# Fitting two helices to a glycine-rich loop

How do you grip a surface where several residues have no side chain to offer? That is the problem at this site on oxidized purine nucleoside triphosphate hydrolase, where a glycine-rich loop lies between a hydrophobic patch and a charged rim. Our binder is a 65-residue miniprotein that presents two helices to it. Every structure and binding effect here comes from computation, and none from experiment.

The target: MNNPTSLADIDWDNWQPTTHATLLFVIQDGKILLIRKKRGLGMGKINGPGGKLDPGETLEQCASRELQEELLITPGALTYHGDNLFQFVDGLAMHVHIYTTNEYTGTPTETDEAEPLWFDLDKIPYEEMWEDDYLWIPMMLEGKDFTGRFLFDNSKMLDYALEEKVRKDHMRKENL

The starting binder, our first running best: QDLLEEMLEALEEAIAYLYKARKAVKKYQAIFGDDPLSKEIYKMLKEMIEALQSLYMRIWMRAQQ

The two are predicted to dock like this:
Amino acid sequence: MNNPTSLADIDWDNWQPTTHATLLFVIQDGKILLIRKKRGLGMGKINGPGGKLDPGETLEQCASRELQEELLITPGALTYHGDNLFQFVDGLAMHVHIYTTNEYTGTPTETDEAEPLWFDLDKIPYEEMWEDDYLWIPMMLEGKDFTGRFLFDNSKMLDYALEEKVRKDHMRKENL
Amino acid sequence: QDLLEEMLEALEEAIAYLYKARKAVKKYQAIFGDDPLSKEIYKMLKEMIEALQSLYMRIWMRAQQ
Repeated sequence: MNNPTSLADIDWDNWQPTTHATLLFVIQDGKILLIRKKRGLGMGKINGPGGKLDPGETLEQCASRELQEELLITPGALTYHGDNLFQFVDGLAMHVHIYTTNEYTGTPTETDEAEPLWFDLDKIPYEEMWEDDYLWIPMMLEGKDFTGRFLFDNSKMLDYALEEKVRKDHMRKENL
Repeated sequence: QDLLEEMLEALEEAIAYLYKARKAVKKYQAIFGDDPLSKEIYKMLKEMIEALQSLYMRIWMRAQQ
């Protein structure tokens, strides 16, 4: 990718991710469970629990495994809210799928990967998160499905497009 | 690549300690109020964290090549 500066510089019709990932937000009693990320892409930022798909996993298996690994909790039923396509100027291309759950078992526990942090839904600390999060997290909280396309240079969002989608079953796309 | 990973691990620790310091400033402010010095210290710590996160990301991106 030769230093794109806007979404128009990217061939979204033929876009191919280098990485598939999930985010899984626990939302319960008017609060959302986030993490301070302790290593990897976005280290030090506040983010949703999540990570890269392992070989052979479904998206829901990935979301559940990452929550278990990062915070030592097991989610109940998952709700899908959409996907975000992240293109970085240096070539990283991440396809991220967004889930919520309102139930879990265990006690959120700090690990080597993440520190658990609870926030009231009206106090989400967007200034400590990736610059795109304030755009789509409110849609997720309203129960809307969406697709976002984002261009980043390092931690700086250069351009974006975000659209609401009609909700659909993901049976035909359950495995990537 | 092993040396890039060593740099990343060191930066992870540095950033973690800066957050620990920032948390201590917030504890101080909760007890004694937001005086001008504590506000300046918090601002400086935030700027240091942001600078190190930017550096960390640049190294991390290189390690993926």

## The second helix and the hydrophobic patch

Round 1 is Y56W+M57K+M61F, and predicted affinity falls steeply. In the starting binder, Tyr56 hydrogen-bonds to the backbone of target Gly40, Met57 lies against target Leu41, Phe88, Trp130 and Asn154, and Met61 covers Phe88, Asp90 and Leu92. The variant cannot be placed reliably, so we have only these old contacts to reason from. A lysine charge among nonpolar groups looks costly, though either larger ring could also interfere.

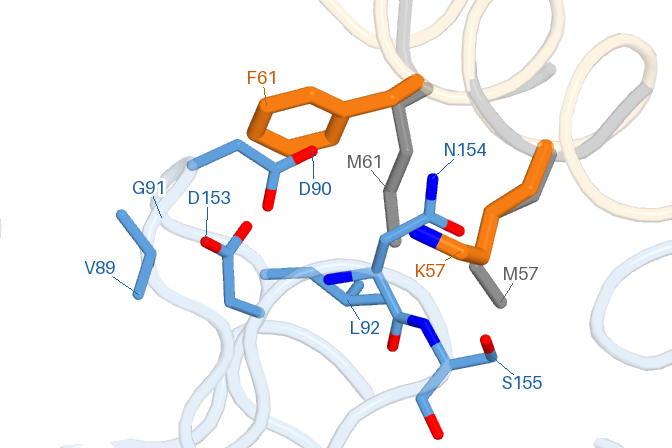
M57K and M61F laid onto the earlier pose near target Asp90, Leu92 and Asn154, with old side chains gray, new ones orange and target residues blue. Only one of the repeated predictions is pictured each time, with dashes for its possible hydrogen bonds; the text follows the consensus of the predictions, so the two can differ.

Round 2, E12K+Q53R+M57T, brings a large predicted loss, with no trustworthy pose. Binder Glu12 rests on target Arg39 and Met43, and binder Gln53 on target Gly44. We add positive charge near a loop already flanked by basic residues while shortening the side chain at 57, and either could hurt.

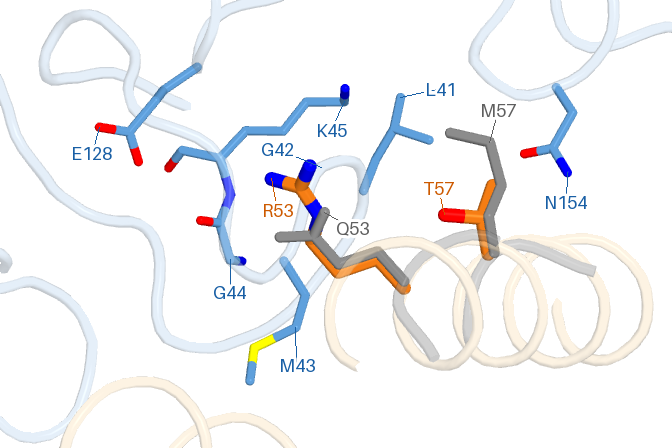
Q53R and M57T near target Leu41, Met43, Gly44 and Asn154.

With E12H+Y19F+M57S in round 3, predicted affinity again falls sharply and the pose is uncertain. Phenylalanine lacks the hydroxyl with which binder Tyr19 hydrogen-bonds to target Arg36 and the Gly44 backbone, and serine is probably too small to fill in for Met57. Glu12 goes too, so we cannot divide the blame.

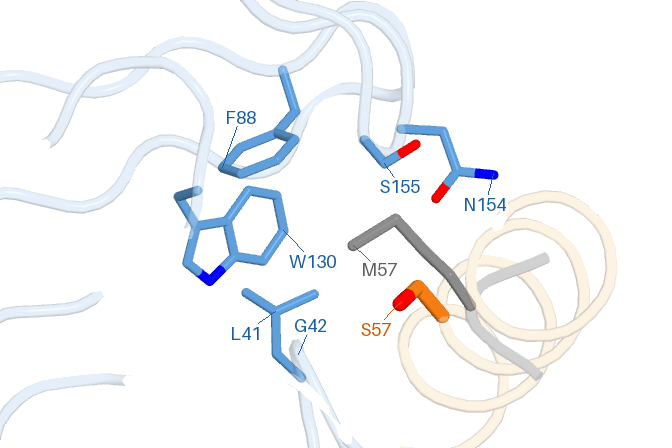
M57S near target Leu41, Phe88, Trp130 and Asn154.

## The polar rim

Round 4, R22K+Q53E+Q64N, leaves predicted affinity about level. Binder Arg22 forms a salt bridge with target Glu128 but also sits near the like charge of target Arg36. Lysine keeps no steady contact, perhaps shedding an attraction and a repulsion together. Binder Glu53 still lies on Gly44, and position 64 only grazes target Lys52, before and after. We keep the starting design.

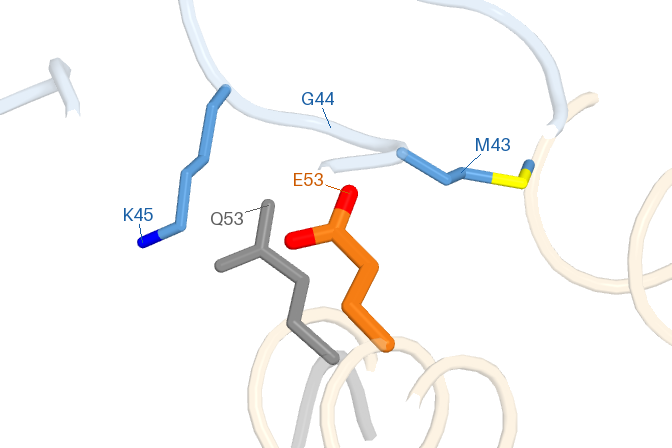
Q53E beside target Met43, Gly44 and Lys45.

For round 5, Q53N+R58Y+M61L, the result is a predicted loss. Binder Arg58 only brushes target Asn154, whereas Gln53 and Met61 make real packing contacts. Branched leucine may follow the surface of target Phe88 and Leu92 less well than flexible methionine, but without a dependable pose that remains a guess.

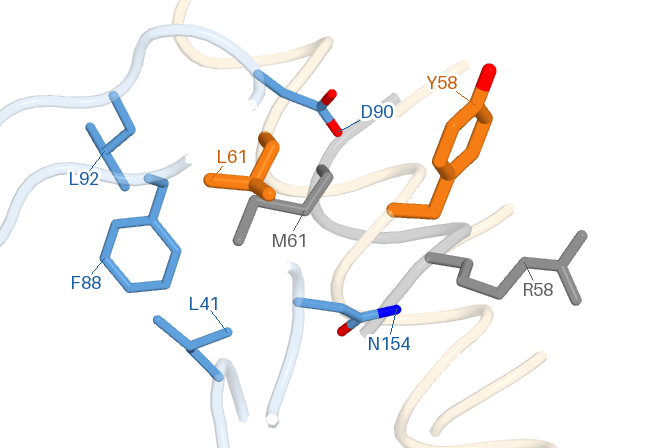
M61L and R58Y near target Phe88, Asp90, Leu92 and Asn154.

In round 6, I15L+Y19D+R22Q makes little difference to predicted affinity. Binder Leu15 touches target Met43, as isoleucine does. But Asp19 gives up the tyrosine's hydrogen bonds and approaches the like charge of target Glu115, while Gln22 loses the salt bridge. The contacts do not explain why this costs so little, and the running best stays.

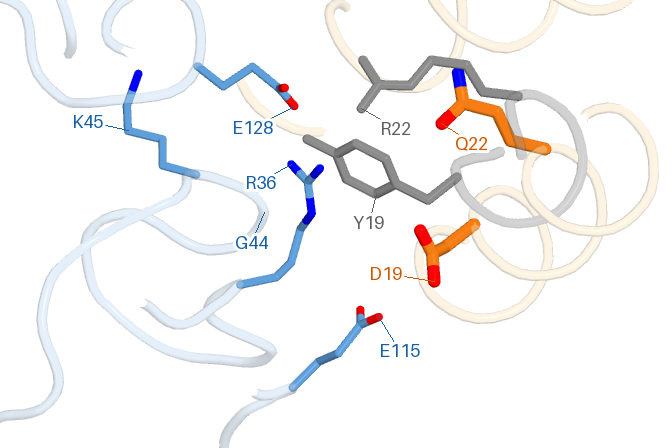
Y19D and R22Q near target Arg36, Gly44, Glu115 and Glu128.

Round 7 combines I15L+Q53F, and predicted affinity falls. The old side chains meet target Met43 and Gly44, and the new ones cannot be positioned with confidence. Since Leu15 is tolerated in round 6, suspicion leans toward the phenylalanine, which may be too bulky so close to the loop's backbone.

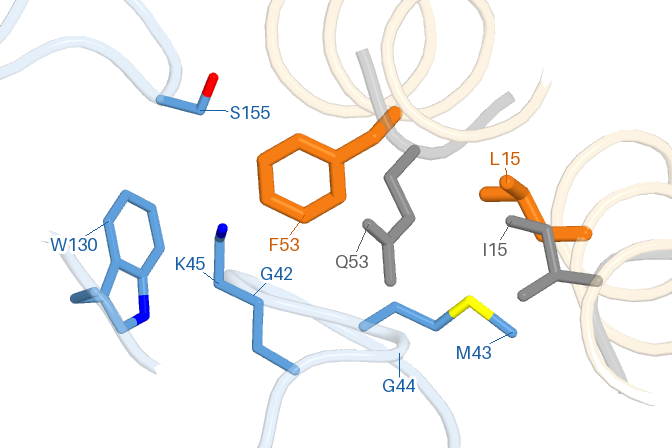
Q53F and I15L around target Met43, Gly44 and Lys45.

Round 8, R22Y+S54D, yields no appreciable predicted gain or loss. Binder Tyr22 barely reaches target Glu128, so the salt bridge goes. At binder position 54, a glancing contact with target Asn154 gives way to a hydrogen bond with Ser155. These may offset each other, or both may matter little. Neither is carried forward.

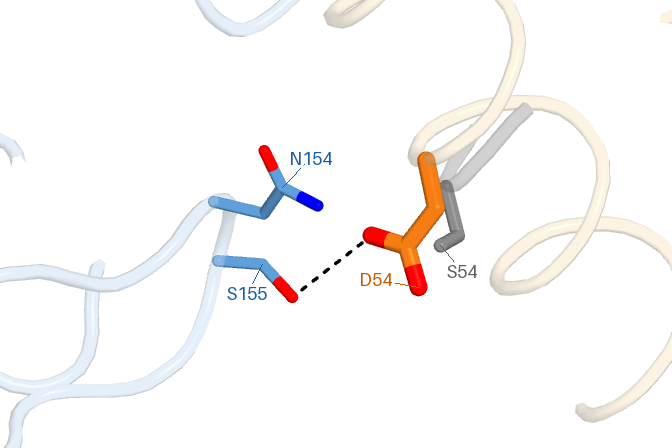
S54D beside target Asn154 and Ser155.

## Around the glycine-rich loop

A large predicted loss follows M57T+W60T in round 9, and the pose is unresolved. Binder Trp60 lies across target Gly40 and Leu41, while Met57 meets Leu41 and the patch beyond. Two short threonines probably leave much of that surface uncovered.

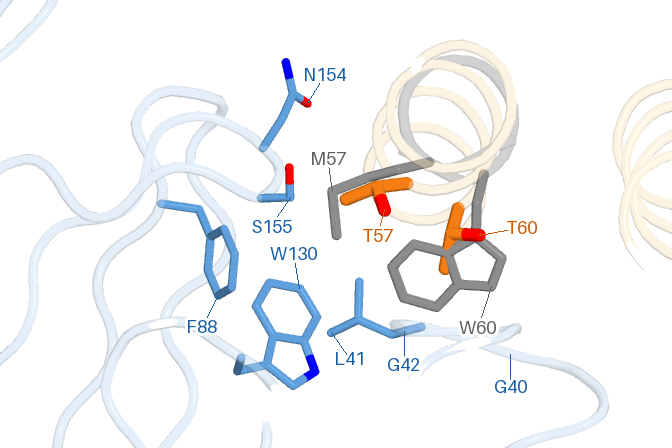
M57T and W60T near target Gly40, Leu41, Phe88 and Trp130.

Round 10 is E12D+S54N, and predicted affinity falls a long way, again with no reliable pose. Aspartate keeps the charge of binder Glu12 but is one carbon shorter, which may spoil the packing on target Arg39 and Met43. Binder Ser54 hardly touches the target, although both new residues are also poor helix formers.

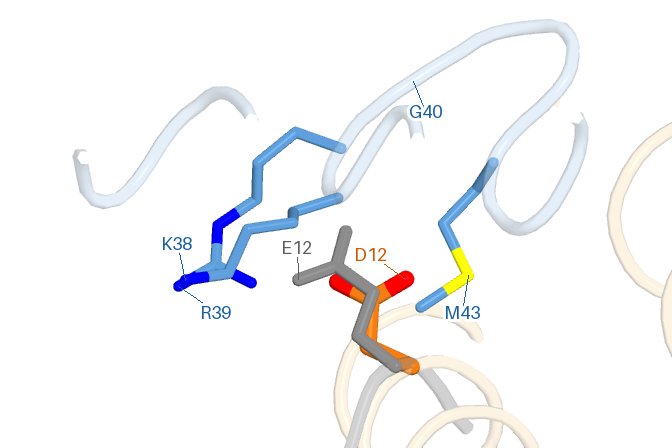
E12D near target Lys38, Arg39, Gly40 and Met43.

In round 11, I15F+W60Y, predicted affinity rises sharply. Binder Ile15 touches only target Met43, whereas Phe15 spreads over Arg36, Met43 and Gly44. A flat ring suits the exposed backbone at a glycine. Tyr60 keeps the tryptophan's contacts with target Gly40 and Leu41. Nearby, binder Tyr19 leaves Gly44 and gains a hydrogen bond to target Glu115, and Glu12 loses Met43. The wider reach of Phe15 is a tempting explanation, but neither substitution is tested alone. Both enter the new running best.

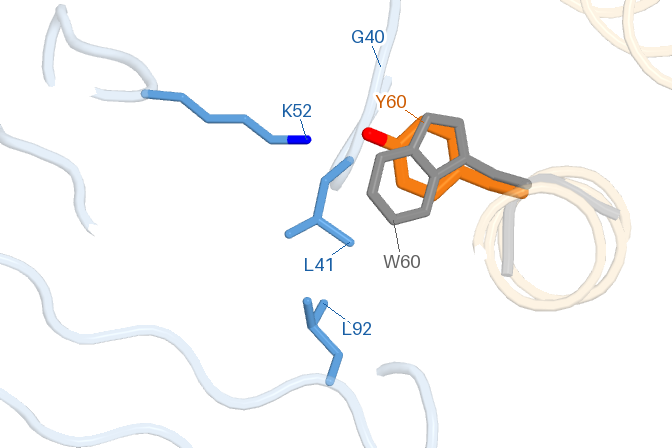
W60Y near target Gly40, Leu41, Lys52 and Leu92.

Against this design, round 12, D2S+Q53S, holds predicted affinity roughly steady. Binder position 2 has no lasting target contact either way. Gln53 now hydrogen-bonds to the backbone of target Met43, and serine keeps that bond while giving up the packing on Gly44. Elsewhere, binder Lys46 forms a salt bridge with target Glu127 and lies against Glu128, and Met57 trades target Phe88 for Ser155. The variant is not kept.

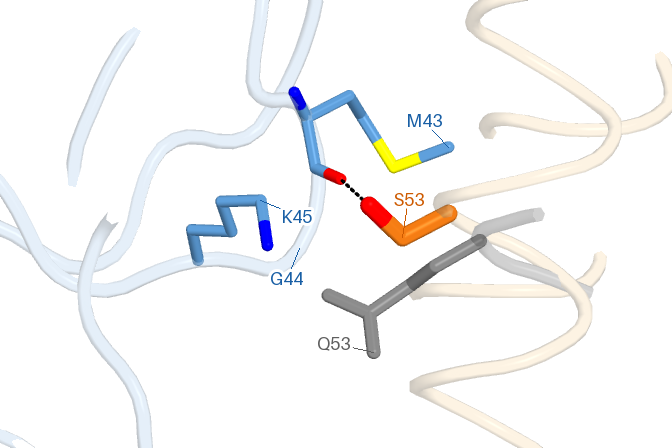
Q53S beside target Met43, Gly44 and Lys45.

E12Q+Y56M, in round 13, produces a large predicted loss and no credible pose. Glutamine matches the length of binder Glu12 but offers no negative charge to target Arg39. Methionine has neither the ring that Tyr56 lays on target Gly40 and Met43 nor the hydroxyl that bonds to the backbone. Either change could loosen the hold on the loop.

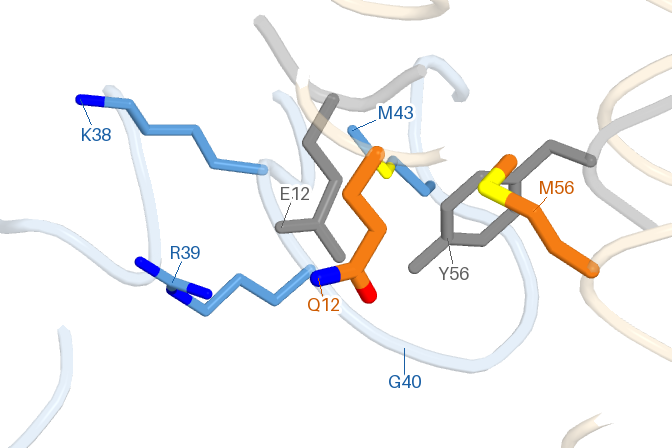
E12Q and Y56M near target Arg39, Gly40 and Met43.

With F15L+Y56D+R58I in round 14, predicted affinity falls heavily and the binder cannot be placed with confidence. Both Phe15 and Tyr56 press on target Met43, and between them they cover Arg36, Gly40 and Gly44. Removing both rings seems a likelier cause than replacing binder Arg58, which only skims Asn154.

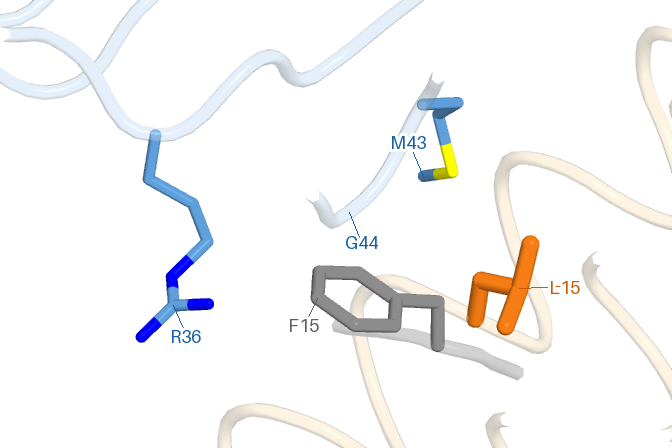
F15L near target Arg36, Met43 and Gly44.

## The edge of the hydrophobic patch

Round 15, Q53S+M57L+R58K, gives a predicted gain. Binder Ser53 retains the hydrogen bond to the backbone of target Met43. Leu57 gives up methionine's contacts with target Leu41 and Phe88, keeps Trp130 and Asn154, and adds Ser155. Lys58, like arginine, only brushes Asn154. The backbone of binder Ser54 gains a hydrogen bond to Asn154, and Lys46 engages target Glu127 and Glu128, while Tyr19 loses its hydrogen bond to Arg36.

Ser53 and those Lys46 contacts also appear in round 12 without benefit. That points toward leucine, which may seat the helix better against Asn154, though the lysine at 58 could contribute. All three substitutions are carried forward.

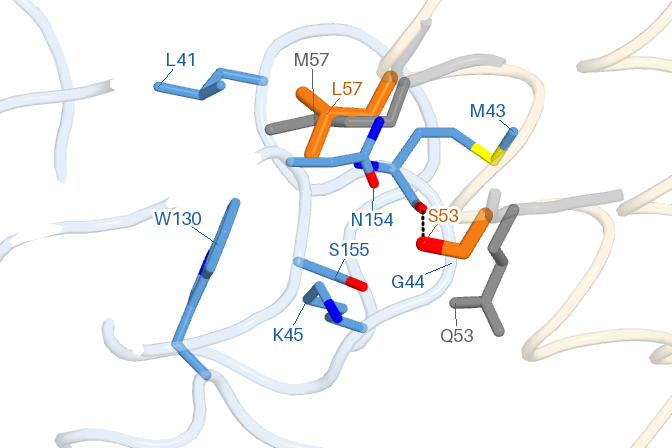
M57L and Q53S near target Met43, Trp130, Asn154 and Ser155.

## What this target wants

The best design overall comes from round 15. It carries I15F+Q53S+M57L+R58K+W60Y, with a confidently modelled interface and a large predicted gain over the start.

Its sequence: QDLLEEMLEALEEAFAYLYKARKAVKKYQAIFGDDPLSKEIYKMLKEMIEALSSLYLKIYMRAQQ

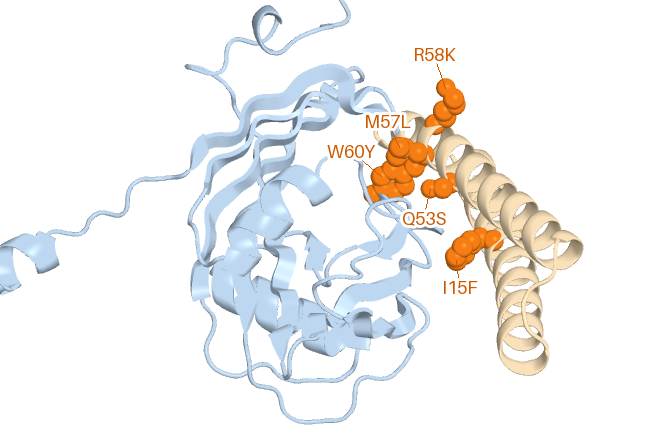
The final complex, with the target pale blue, the binder pale orange and side chains that differ from the start as orange spheres.

The predictions favor aromatic rings around the target's glycine-rich loop: binder Phe15 over Arg36, Met43 and Gly44, Tyr60 over Gly40 and Leu41, and Tyr56 bonded to the Gly40 backbone. They also favor Glu12 beside target Arg39. Every replacement of Glu12 or Tyr56 accompanies a large predicted loss, though always alongside other substitutions.

At the hydrophobic patch, the preference is for medium-sized nonpolar side chains, with binder Leu57 against target Trp130 and Met61 against Phe88 and Leu92. Binder position 53 accepts serine, glutamine or glutamate, while asparagine, arginine and phenylalanine appear only in variants with predicted losses.

The rim looks more forgiving. Binder Tyr19 and Lys23 pair with target Glu115, and Lys46 with Glu127, but positions 19 and 22 can change with little predicted effect, at least on the starting design. The predictions argue mainly against small polar or charged residues at 57, and against taking the rings off the loop.